# Designing a minibinder for a DUF2834 protein

The target is a DUF2834 domain-containing protein from Actinomycetota, possibly one domain of a longer chain. Its binding site is mostly helical, mixing aromatic and small hydrophobic residues with some polar and charged ones.

Target sequence: MTQTISSHARKRRRTLWVMTVVGFFVPTAMFGKFFKDNGFGKDSWKKFGEQAAGNLPAAAILADAGLTANAFITWAAWDAHQNKIRGWWVVYPATFGVGICFGAPLYLLMREYKLGDAAFLPREAG

The starting binder, the first lead, has 63 residues and two helices: SKKEIKETLKINIKMAKQNLEILKEGIEEDKEDDPDVDEEVAEFAIKVMEGYIDFLEAMEAKV

All complexes here are modelled, and every binding outcome is predicted from them rather than measured. Mutations are always in the binder.

## Mutant 1

What does A16->S do in helix 1?

Result: The modelled interaction gets stronger, and this becomes the current lead. Serine keeps alanine's backbone hydrogen bond to target N70 and adds side-chain bonding to it. A hydroxyl probably suits this spot by supplying a polar partner with little extra bulk.

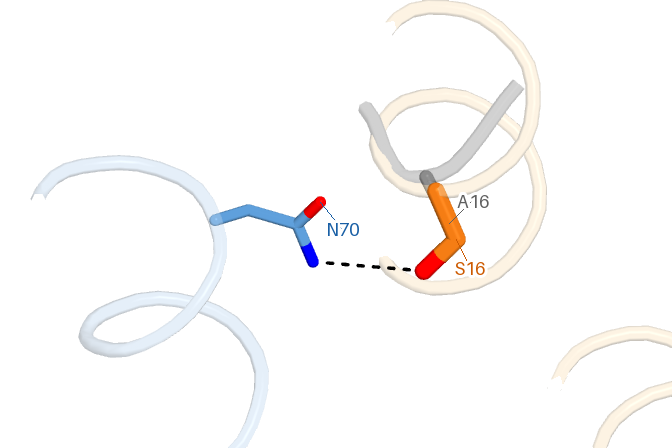
A16->S beside target N70, with the old side chain gray, the new one orange and target residues blue. Dashes in these pictures mark polar contacts in a single prediction; the text counts only contacts that most of the models share.

## Mutant 2

How does Y52->S fare in helix 2?

Result: It ranks worse and is dropped. Both residues touch target F96, but serine presumably offers that ring much less surface. Binder N12 also shifts its hydrogen bond from target N70 to the L67 backbone.

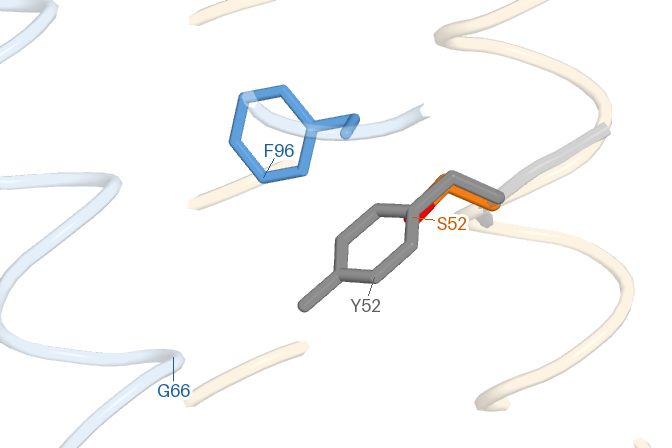
Y52->S with target G66 and F96.

## Mutant 3

What follows from F44->M/K62->R in helix 2?

Result: The ranking is about level, so the current lead stays. Methionine rests on target P93 as phenylalanine did. Arginine gains contact with target K46 but still puts positive charge beside it, leaving the chemistry much the same.

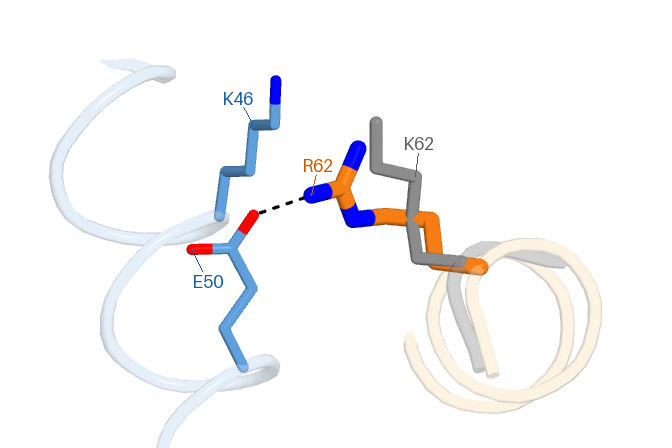
K62->R with target K46 and E50.

## Mutant 4

What happens with N12->D/V41->M, one in each helix?

Result: This mutant is more likely to bind, by the model, and becomes the current lead. D12 stays against target G66 and trades a hydrogen bond to N70 for one to the L67 backbone. M41, like valine, lies on target W89. Binder K2, I5 and L9 gain contacts with target L56, A60 and A63 respectively, suggesting a better-seated helix 1. Neither mutation can be credited alone.

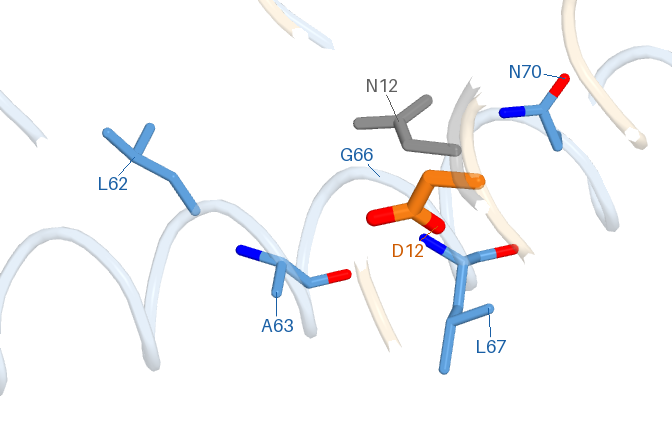
N12->D with target L62, A63, G66, L67 and N70.

## Mutant 5

How does V63->A, at the binder's C-terminus, compare?

Result: It is computed to be highly unfavorable and is discarded. Valine sits against target A53, whereas alanine finds no lasting contact. The new contacts of binder K2, I5 and L9 also vanish, so valine may help seat the neighboring ends of both helices.

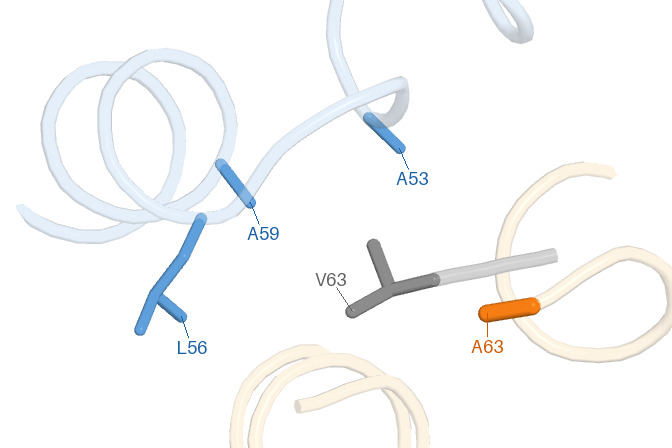
V63->A with target A53, L56 and A59.

## Mutant 6

What is the effect of S16->D/D30->E in helix 1?

Result: The modelled interaction weakens, and the current lead stands. D16 still bonds to target N70 but loses serine's backbone hydrogen bond. E30 preserves the bonds to target W89 and the G87 backbone. That makes the larger, charged residue at 16 the likelier cause, though it is not isolated.

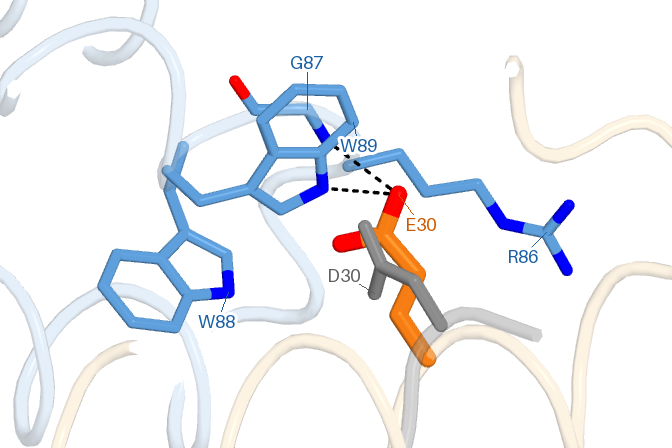
D30->E with target R86, G87, W88 and W89.

## Mutant 7

What does V63->Y do at the C-terminus?

Result: It ranks far worse and is set aside. Tyrosine replaces valine's packing on target A53 with a hydrogen bond to that backbone and reaches L56 and A59, while binder D54 loses its salt bridge to target K42. These contacts hardly explain so large a drop, but with alanine also faring badly, valine's size and shape seem to matter.

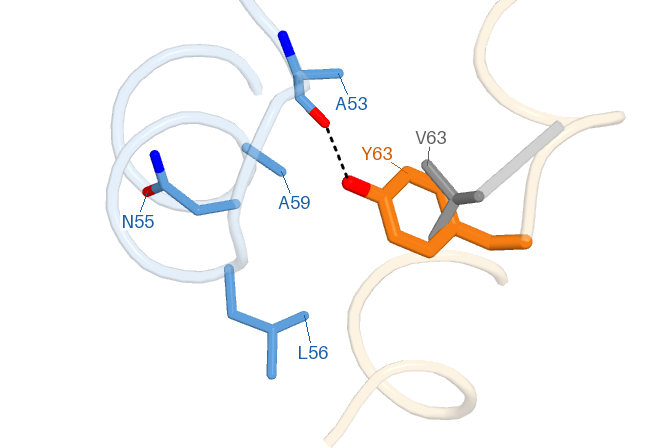
V63->Y with target A53, N55, L56 and A59, the old binder overlaid on the new pose.

## Mutant 8

How does A45->G/F55->V fare in helix 2?

Result: The model finds it less likely to bind, so it is not kept. A45 nestles against target W89 and P93, while glycine only grazes P93. F55 spans target W45, F48, G49 and L62, while valine reaches just W45. Lost hydrophobic surface at either position, or glycine's tendency to loosen helices, could be responsible.

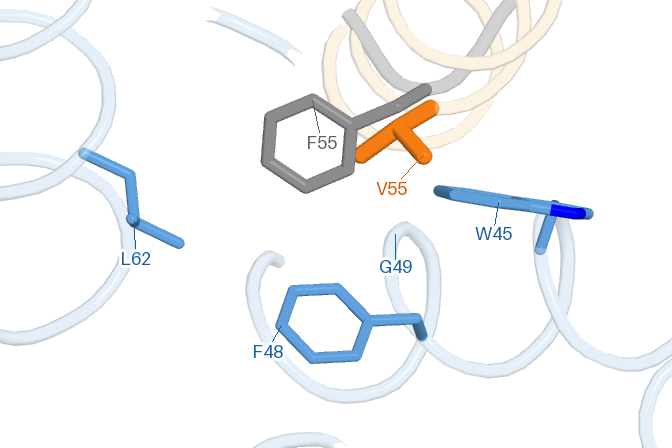
F55->V with target W45, F48, G49 and L62.

## Mutant 9

What comes of I22->W/V48->N, one in each helix?

Result: The predicted interaction is essentially unchanged, as is the current lead. I22 only brushes the target, whereas tryptophan leans on target T74. N48 keeps target P93 but exchanges F96 contact for a hydrogen bond to the G97 backbone. Gains and losses may cancel.

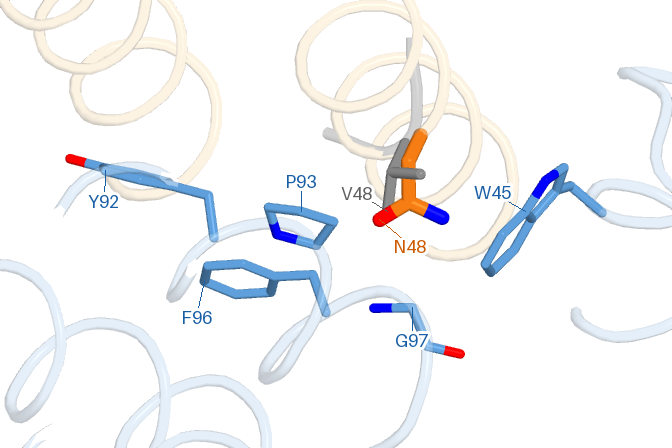
V48->N with target W45, Y92, P93, F96 and G97.

## Mutant 10

How does L9->V/V48->A, again spanning both helices, compare?

Result: The modelled interaction gets much weaker, and the pair is dropped. V9 loses leucine's hold on target A63, and A48 keeps target P93 but loses F96. Unlike asparagine at 48, alanine adds no hydrogen bond in return. Both side chains may be too short, though their shares cannot be separated.

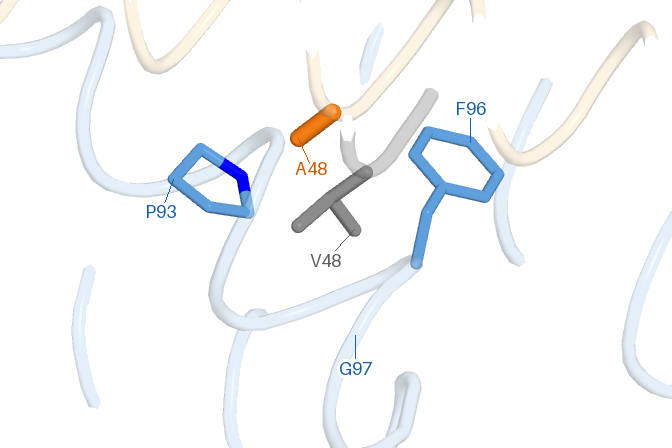
V48->A with target P93, F96 and G97.

## Mutant 11

What happens with S16->E/G51->Y, in helices 1 and 2?

Result: It is far less likely to bind, by the model, and is discarded. In the current lead, S16 bonds to target N70 and G51 skims target W45. The mutant cannot be placed reliably, so its contacts are unknown. Either larger side chain might crowd the interface.

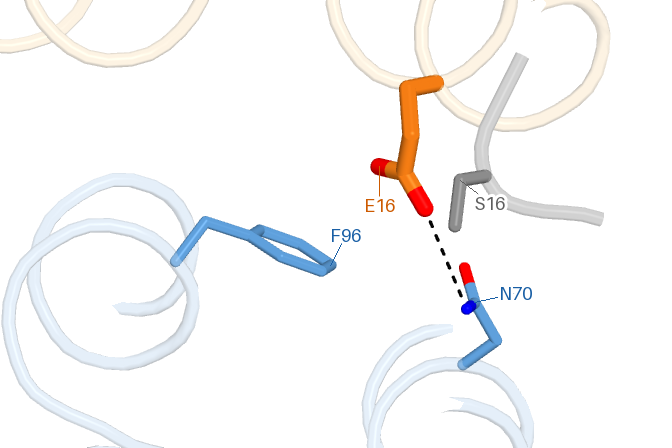
S16->E with target N70 and F96.

## Mutant 12

What does S16->Q do alone in helix 1?

Result: It ranks far worse, leaving the current lead in place. The model settles on no trustworthy arrangement in place of serine's bonding to target N70. Since glutamine is neutral, size rather than charge alone probably limits position 16, consistent with the aspartate and glutamate mutants.

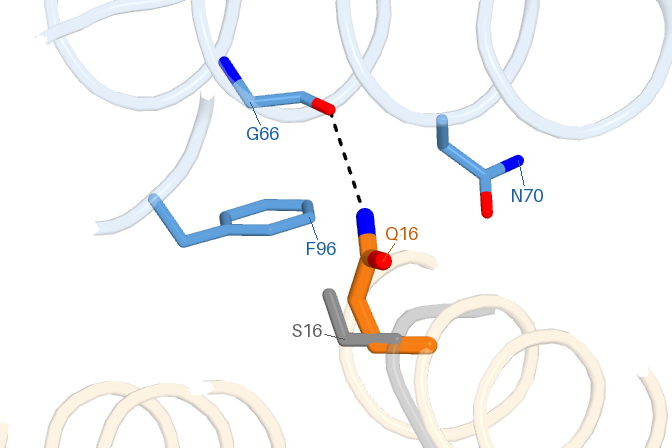
S16->Q with target G66, N70 and F96.

## Mutant 13

How does M49->I/M59->T fare in helix 2?

Result: The pair is computed to be unfavorable and is not kept. I49 retains target Y92 and F96. M59 stretches across target G49, A52, A53, A59 and L62, but threonine touches only G49. Losing that long, flexible side chain is the more plausible cause.

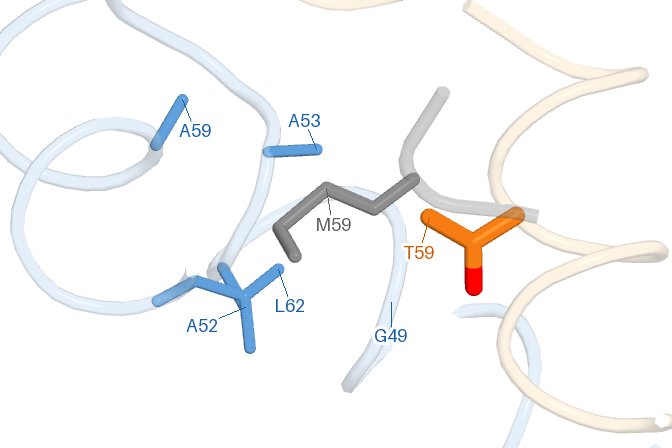
M59->T with target G49, A52, A53, A59 and L62.

## Mutant 14

What follows from I11->L/P35->F, in helix 1 and the connecting loop?

Result: It ranks better and becomes the current lead. L11 touches target L67 just as isoleucine did. Proline had no lasting contact, but F35 lies against target R86 and G87. Binder V37 also gains target W89, while binder D34 loses its salt bridge to R86. The added loop packing may outweigh that loss, although L11 could contribute.

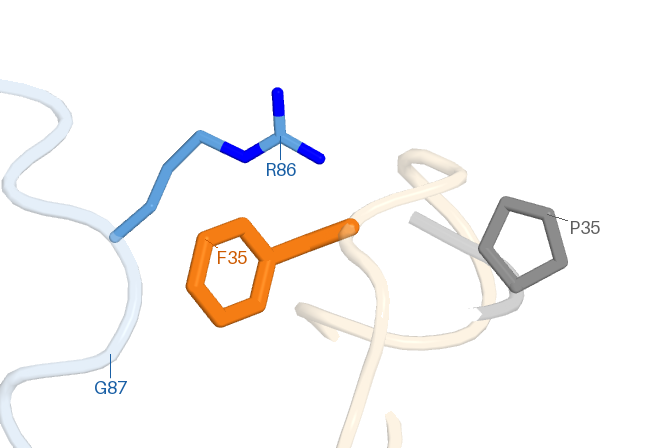
P35->F with target R86 and G87, the old binder overlaid on the new pose.

## Mutant 15

What is the effect of I5->V/F55->G, one in each helix?

Result: The model rates it about equally likely to bind, and the current lead stays. V5 still covers target L56, A59 and A60. Glycine gives up nearly all of F55's packing, but binder Y52 now reaches target W45, perhaps compensating. The ring at 55 thus appears dispensable here, so mutant 8 cannot simply be blamed on its loss.

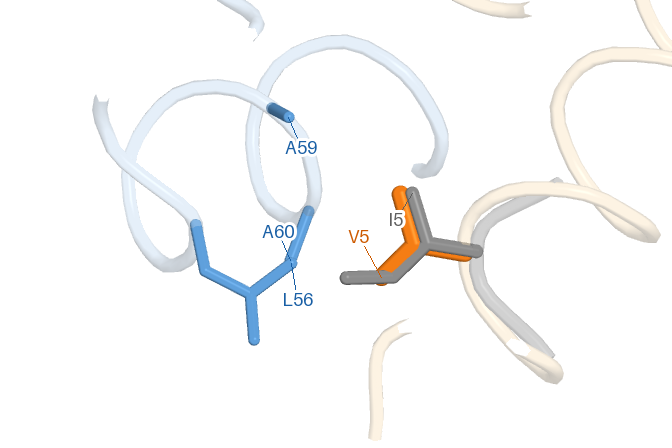
I5->V with target L56, A59 and A60.

## Mutant 16

How does F35->E/Y52->F, in the loop and helix 2, compare?

Result: The modelled interaction gets weaker, so both are dropped. E35 forms a salt bridge with target R86 but loses G87. F52 keeps target F96 and adds W45. Aromatic packing may suit position 35 better than charge pairing, though removing tyrosine's hydroxyl could also matter.

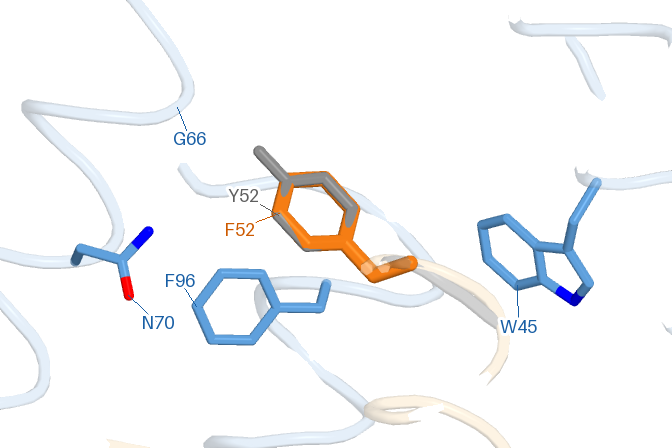
Y52->F with target W45, G66, N70 and F96.

## Mutant 17

What happens with D12->M/D54->E, in helices 1 and 2?

Result: It ranks worse and is not kept. M12 spreads onto target L62 and A63 but loses the hydrogen bond to the L67 backbone, and binder K2, I5 and T8 lose contacts. E54 lacks aspartate's salt bridge to target K42. Mutant 15 loses that bridge without evident cost, hinting that bulk at 12 matters more.

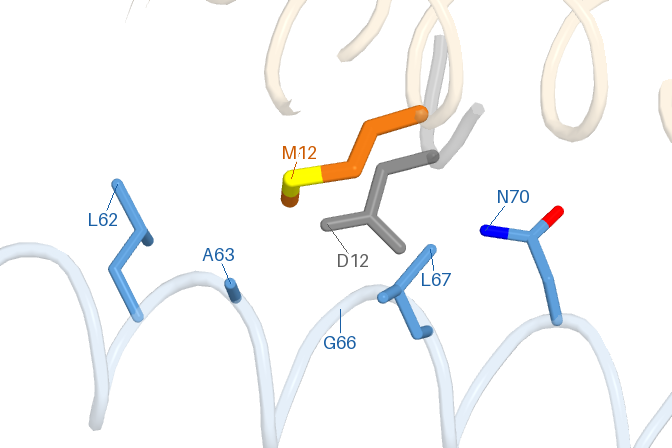
D12->M with target L62, A63, G66, L67 and N70.

## What the target wants

The best design is mutant 14, carrying I11->L/N12->D/A16->S/P35->F/V41->M. It ranks far better than the start, with a confidently predicted interface.

Final sequence: SKKEIKETLKLDIKMSKQNLEILKEGIEEDKEDDFDVDEEMAEFAIKVMEGYIDFLEAMEAKV

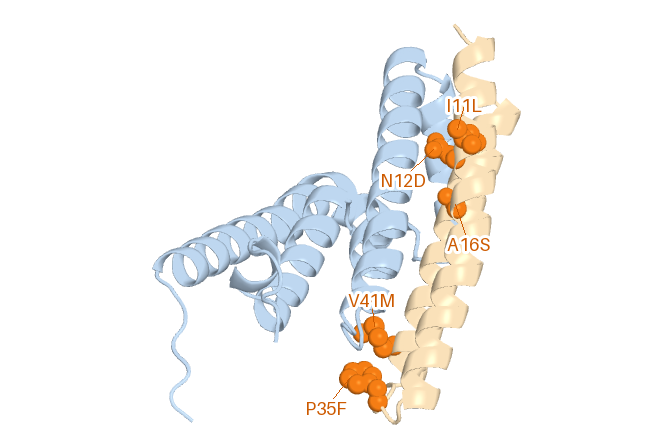
The final complex, with the target pale blue, the binder pale orange and side chains that differ from the start as orange spheres.

The predictions favor a compact polar center within broad hydrophobic packing. Binder position 16 does best as serine facing target N70, flanked by the hydrogen bonds of D12 and N19, the latter never mutated.

At one end, the model favors valine at binder 63 and, on evidence from paired mutations, long hydrophobic side chains at 9 and 59 against the target's alanine-rich surface. At the other, it favors the combinations placing binder F35 against target R86 and M41 against W89. Between them, binder A45, V48, M49 and Y52 cover target Y92, P93 and F96, with tyrosine preferred at 52.

The predictions argue against enlarging position 16 beyond serine, swapping V63 for alanine or tyrosine, and shortening 9 and 48 together. Positions 5, 44, 55 and 62 look more tolerant, and an added salt bridge or contact does not by itself ensure stronger predicted binding.